Side-chain swaps in a minibinder against a CHAD domain-containing protein

This site, on a CHAD domain-containing protein from Alphaproteobacteria, mixes nonpolar patches with aspartates and many arginines on a largely helical surface. A binder has to accommodate both kinds of charge while fitting the uncharged surface between them. All structures and binding outcomes here were computed, and none came from experiment.

Target sequence: MPYTAYVGVILDLAVTIHGWISALAPLDKSRRRRVTRYATAIADTLARAAEALYEIERQPDDRHAARRAAREFGRITGYVENMVGVLEHHLDGRKLAGVKRRLERLDASAPRSDGLQTAADRRIDRLIAAEGYFRALADGLEP

Starting 63-residue minibinder: MSEFEKKAEAFFESVNDEYYIEYGGDFSKVTFEDFDDHFYFRFGPDPKLAKRYFKLYLEKRNA

The two are predicted to dock like this:
């Protein structure tokens, strides 16, 4: 999967999961806390990836920024999988299968640092949008 | 552009991103079955809106 599609799938997951949780019946306190923790971790991960990509745009030979961005992208699928796992009893099997399929594609296509240094379009604005959806989800679950 | 069309275009981008590997960027091969499965993922069950969106998707693909 090319990097532009990879970022697009992340944003699609963000928009979609935010919509699911907005439409669910109220979660118990334990599930709300767990979902909030994962959503915050995902948002922070996306923010750090975006920041590292801005550094590459300013200094394209910055290998350390490229490795940081690649490391952050490598963390997303696990956090999303764990967060959706908290919700498994609130989602139908077709939705759960849809998440699994998307996570498998992301995991198979996680960007490497050399590709991030040479990408023609790093789609940073889409990463910031995805961060916003996960951050709003976490904020909305707090009392 | 109408609010309906703006929402639909954002969704169509997500369909193309999802199926890029399957069809190698040849989105003329995306079937209604593929499209409806992705629509269900985003919006849940709404067969009338799914068909309306798919008709618009085909029009924009062929433009």
């Amino acid at each position: 999967m090319p990097y532009t599609a990879y970022v697009g799938v992340i944003l699609d997951l963000a928009v979609t999961i935010h919509g699911w949780i907005s439409a669910l019946a109220p979660l118990d306190k334990s599930r709300r806390r767990r979902v909030t923790r994962y959503a915050t971790a995902i948002a922070d991960t996306l923010a750090r990836a975006a920041e590292a990509l801005y550094e590459i745009e300013r200094q394209p030979d910055d290998r350390h920024a490229a490795r940081r961005a690649a490391r952050e992208f490598g963390r997303i699928t696990g956090y999303v999988e764990n967060m959706v796992g908290v919700l498994e009893h609130h989602l139908d099997g077709r939705k759960l299968a849809g998440v699994k399929r998307r996570l498998e594609r992301l995991d198979a296509s996680a960007p490497r640092s050399d590709g991030l240094q040479t990408a023609a379009d790093r789609r940073i604005d889409r990463l910031i949008a995805a961060e916003g959806y996960f951050r709003a989800l976490a904020d909305g679950l707090e009392p | 552009m109408s609010e309906f069309e703006k929402k639909a275009e954002a969704f169509f981008e997500s369909v193309n991103d999802e199926y890029y590997i399957e069809y190698g960027g040849d989105f003329s091969k995306v079937t209604f079955e593929d499209f409806d499965d992705h629509f269900y993922f985003r919006f849940g069950p709404d067969p009338k809106l799914a068909k309306r969106y798919f008709k618009l998707y085909l029009e924009k693909r062929n433009a």

Each variant was made from the working design, the best so far, and replaced it only if predicted to bind better.

Variant 1. F41V changed a phenylalanine in binder helix 2 that lay against target L13, T16, W20, G98, V99 and R102. Against the starting design, the predicted outcome was a loss. No reliable pose emerged, perhaps because a short, branched valine could not fill the ring's space.

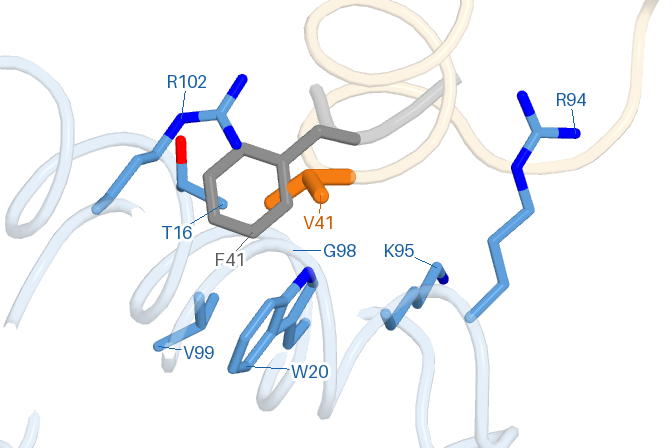
F41V near target T16, W20, V99 and R102, with the old side chain gray, the new one orange and target residues blue. Only one of the repeated predictions is pictured each time, with dashes for its possible hydrogen bonds; only those that persist from model to model count as bonds in the text.

Variant 2. E18N+Y19W altered helix 1, where E18 formed salt bridges with target R102 and R105 and Y19 only grazed R105. Given these swaps, binding was expected to improve, and both were carried forward. N18 hydrogen-bonded to target D12 and R105, while W19 remained peripheral. A neutral amide may suit a position between opposite charges, although neither swap was tested alone.

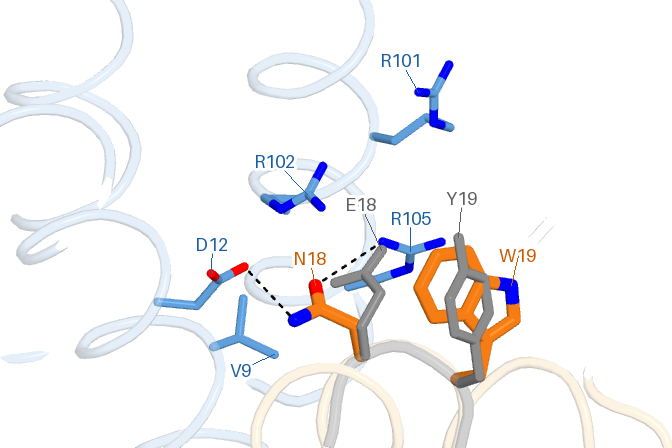
E18N+Y19W near target D12, R102 and R105.

Variant 3. D17E+Y40F changed an aspartate that rested on target A5 and G8 and paired with R123, and a tyrosine that hydrogen-bonded to target D92 and leaned on R94. With both in place, predicted binding was far weaker than for the working design. The complex could not be modelled with confidence. Crowding by the longer acid or loss of the tyrosine hydroxyl could have been responsible.

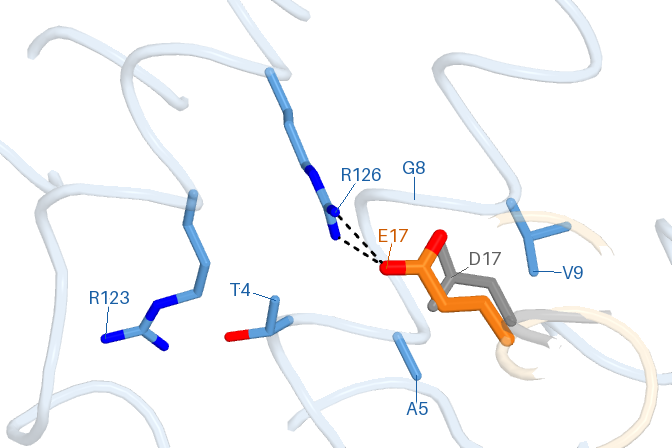
D17E near target A5, G8 and R123.

Variant 4. E13Q+F41M replaced the glutamate paired with target R123 and R126, along with the ring seated among target T16, W20, G98, V99 and R102. The modelled association seemed to deteriorate sharply. Q13 held no lasting contact, whereas M41 kept the ring's neighbours and added target K95. The missing salt bridges were a plausible cause, but flexible methionine may also have fitted less snugly.

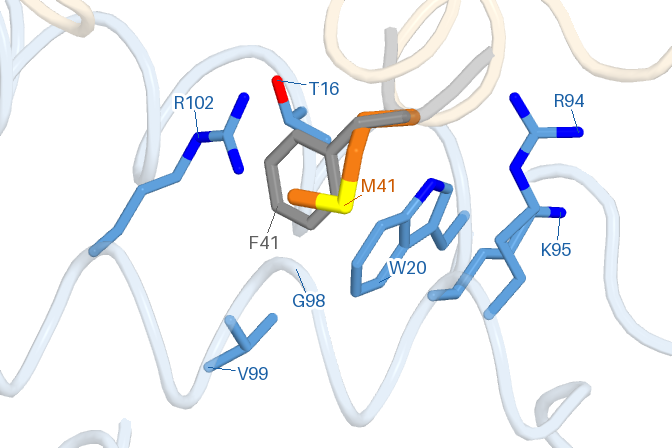
F41M near target T16, W20, K95 and V99.

Variant 5. N18P+R42Q replaced the amide bonded to target D12 and R105, and an arginine in helix 2 that paired with target D12, lay against V15 and hydrogen-bonded to T16. Relative to the working design, the predicted interaction became much weaker. No dependable pose was found. Proline could have distorted helix 1, and glutamine could not supply the salt bridge.

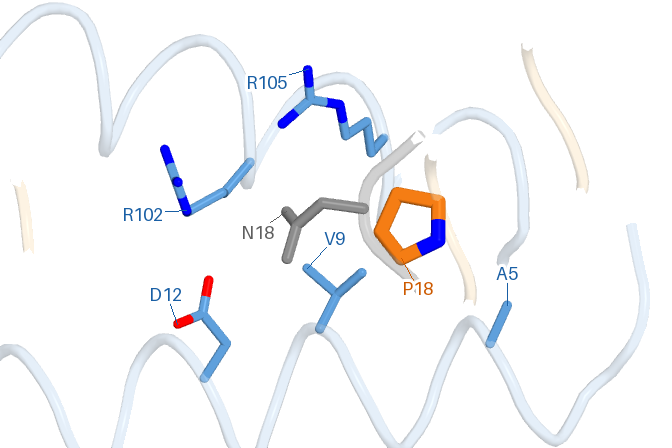
N18P near target D12 and R105, with the variant overlaid on the earlier design's pose.

Variant 6. D17A shortened the helix 1 residue that touched target A5 and G8 and bridged to R123. The computed outcome was a gain, and A17 joined the working design. Alanine kept the A5 and G8 contacts, and binder I21 now reached A5 too, although both positions 13 and 17 lost their bridges to R123. A methyl group probably suited this close, nonpolar approach better than a carboxylate, which is costly to strip of water.

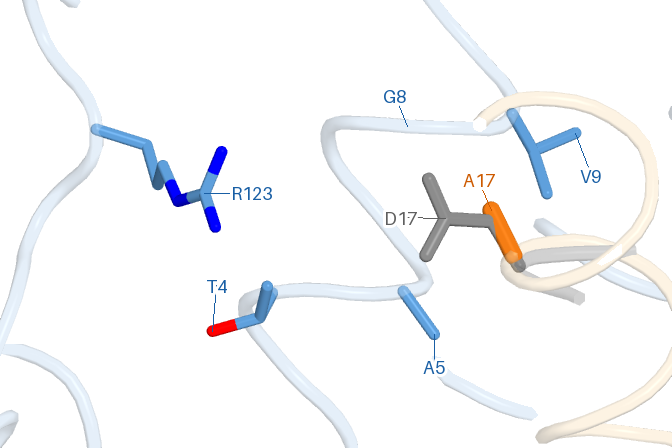
D17A near target A5, G8 and R123.

Variant 7. I21L+H38E changed a helix 1 isoleucine lying on target A5 and R105, and a helix 2 histidine hydrogen-bonded to target R102. Given this pair, the model expected diminished binding. L21 traded A5 for target M1. E38 formed salt bridges with target R101 and R102 but also sat near D12, where like-charge repulsion may have outweighed them.

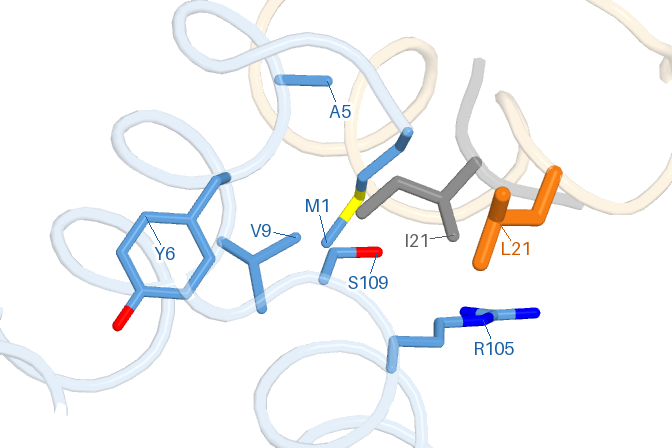
I21L near target M1, A5 and R105.

Variant 8. I21L+R42M swapped the isoleucine on target A5 and R105 together with the arginine engaging target D12, V15 and T16. With these in place, modelled binding was far weaker than for the working design. L21 touched target M1 and R105, M42 merely rested against D12, and binder N18 lost its hydrogen bond to D12. Leaving that aspartate without its positive partner was a likely cost.

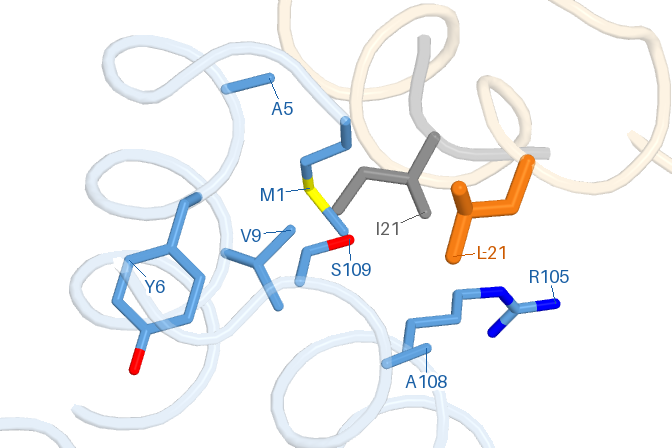
I21L near target M1, A5, V9 and R105.

Variant 9. R42Q alone replaced the arginine that paired with target D12 and contacted V15 and T16. The predicted association seemed to deteriorate greatly, with no credible pose. A shorter, neutral hydrogen-bonding group apparently could not stand in for arginine, so a large loss like that of variant 5 did not require the proline.

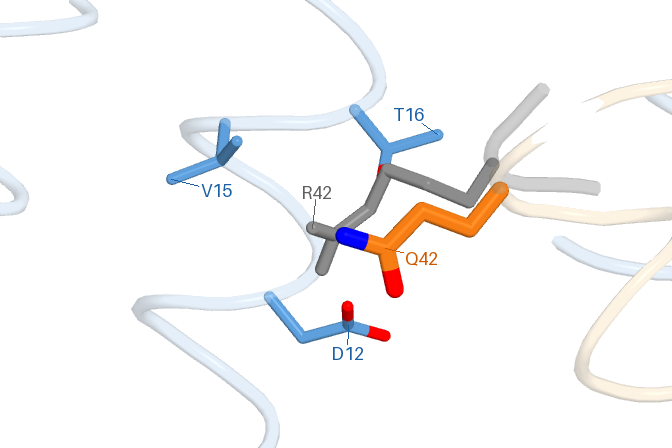
R42Q near target D12, V15 and T16.

Variant 10. H38W+F41W enlarged the histidine bonded to target R102 and the phenylalanine nestled by target T16, W20 and V99. Relative to the working design, these made the computed interaction far weaker. The binder could not be placed reliably. Either indole may have been too bulky for this stretch of helix 2.

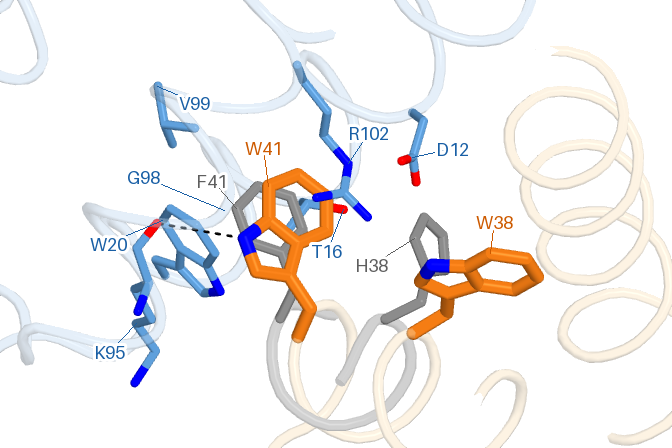
H38W+F41W near target D12, W20, V99 and R102.

Variant 11. E22Q+F41Y neutralized the helix 1 partner of target R105 and added a hydroxyl to the ring beside target W20, G98 and V99. The predicted outcome was a large loss. The pose was again uncertain, and the cost of burying a hydroxyl could not be separated from that of removing a salt bridge.

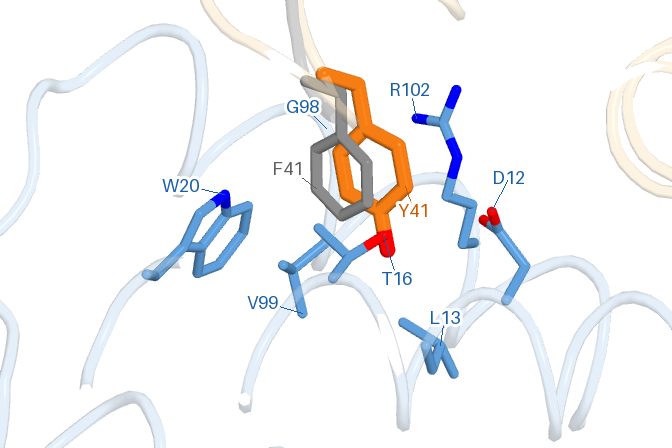
F41Y near target L13, T16, W20 and V99.

Variant 12. R42M alone put a long, uncharged side chain in place of the arginine spanning target D12, V15 and T16. Given this swap, expected binding was greatly diminished. M42 touched only D12, while binder N18 lost its bond to D12 and binder A17 left target G8. Together with R42Q, this suggested that the position needed positive charge as well as reach. It also showed that R42M could account for variant 8.

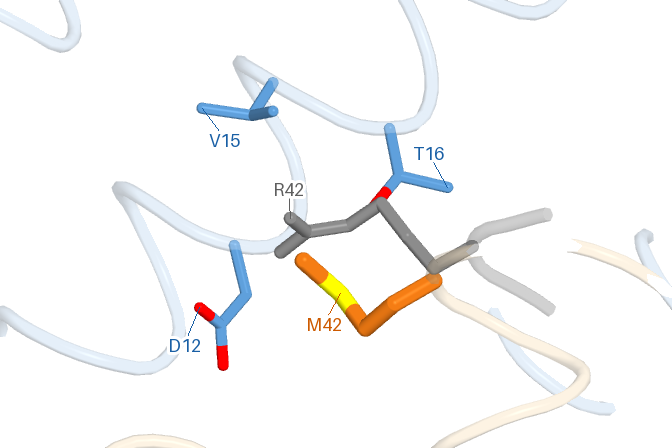
R42M near target D12, V15 and T16.

Variant 13. A17E+Y40Q replaced the alanine on target A5 and G8, and the tyrosine that bonded to target D92 and lay along R94 and K95. With both in place, predicted binding was much weaker than for the working design. No convincing pose remained. As in variant 3, glutamate may have crowded position 17, but both variants also removed Y40, leaving the cause unresolved.

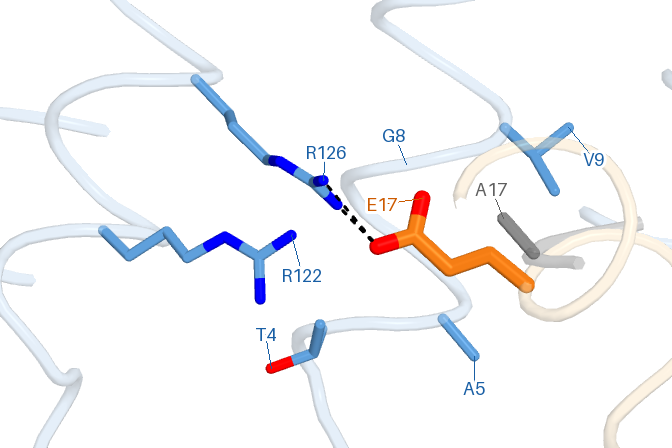
A17E near target A5, G8 and V9.

Variant 14. H38E alone put an acid in place of the histidine bonded to target R102. The modelled association seemed to deteriorate. E38 again bridged to target R101 and R102 while lying close to D12, and binder I21 lost contact with target A5. Repulsion from D12 remained the likely explanation, and this swap could account for variant 7 without I21L.

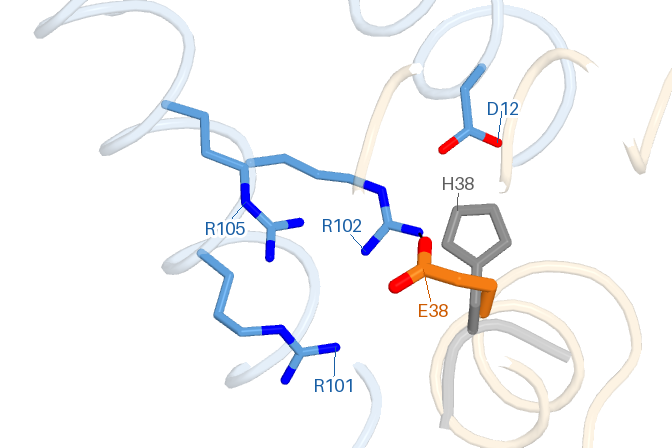
H38E near target D12, R101 and R102.

Variant 15. Y20L changed a helix 1 tyrosine that covered target M1 and A5 and hydrogen-bonded to the M1 backbone. Relative to the working design, it made the predicted interaction weaker. L20 touched target P2 and A5 but lost M1. Leucine presumably lacked the reach and the hydroxyl to hold the target's N-terminus.

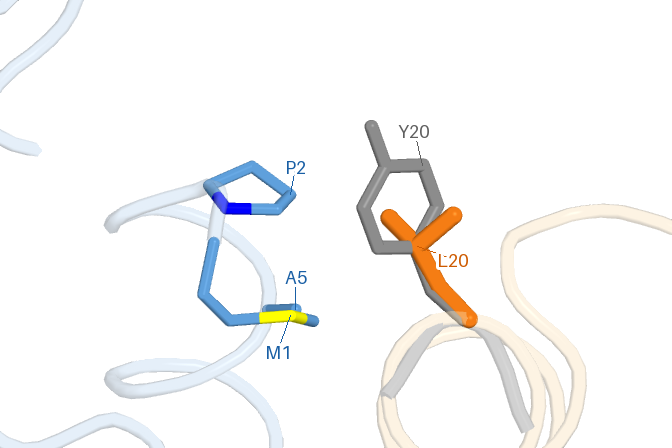
Y20L near target M1, P2 and A5.

Variant 16. S14F+I21L changed a helix 1 serine that touched target D12, and the isoleucine on target A5 and R105. The computed outcome was a gain, and both swaps were kept. F14 spread across target L11, D12 and V15, while L21 settled among A5, Y6, V9, R105 and S109. Binder E22 and D34 gained salt bridges to target R101 as D37 lost its own. Broader nonpolar coverage probably helped, though neither swap was isolated.

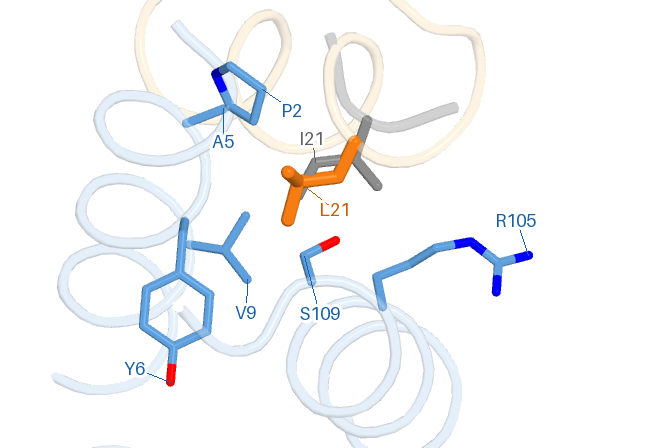
I21L near target A5, Y6, V9, R105 and S109.

Variant 16 was the best design overall, carrying S14F+D17A+E18N+Y19W+I21L. It had a confidently modelled interface and was predicted to bind far better than the starting design.

Final sequence: MSEFEKKAEAFFEFVNANWYLEYGGDFSKVTFEDFDDHFYFRFGPDPKLAKRYFKLYLEKRNA

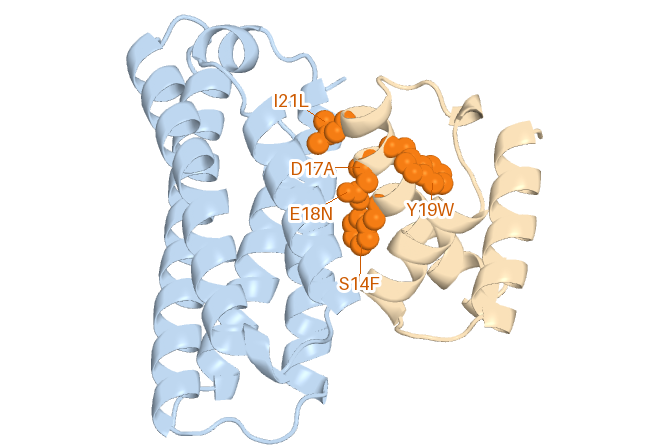
The whole final complex, with the target pale blue, the binder pale orange and side chains that differ from the start as orange spheres.

Along binder helix 1, the predictions favored close nonpolar packing against the target's N-terminal helix. That meant small alanine at 17 and tyrosine at 20, with phenylalanine at 14 and leucine at 21 supported as a pair. Neutral asparagine at 18, introduced alongside W19, appeared to suit the spot beside target D12.

On helix 2, they favored phenylalanine at 41 near target W20 and V99, histidine over glutamate at 38, and arginine at 42. Replacing R42 was consistently costly, although it was not among the final model's steady contacts. Binder Y40, facing target D92, and binder E13 and E22, facing target arginines, also seemed worth keeping, but were changed only in pairs with other positions.

The predictions argued against shrinking F41, neutralizing R42 or placing an acid near target D12, and less conclusively against bulk at 17, 38 or 41. Despite the target's many arginines, extra salt bridges did not by themselves improve predicted binding.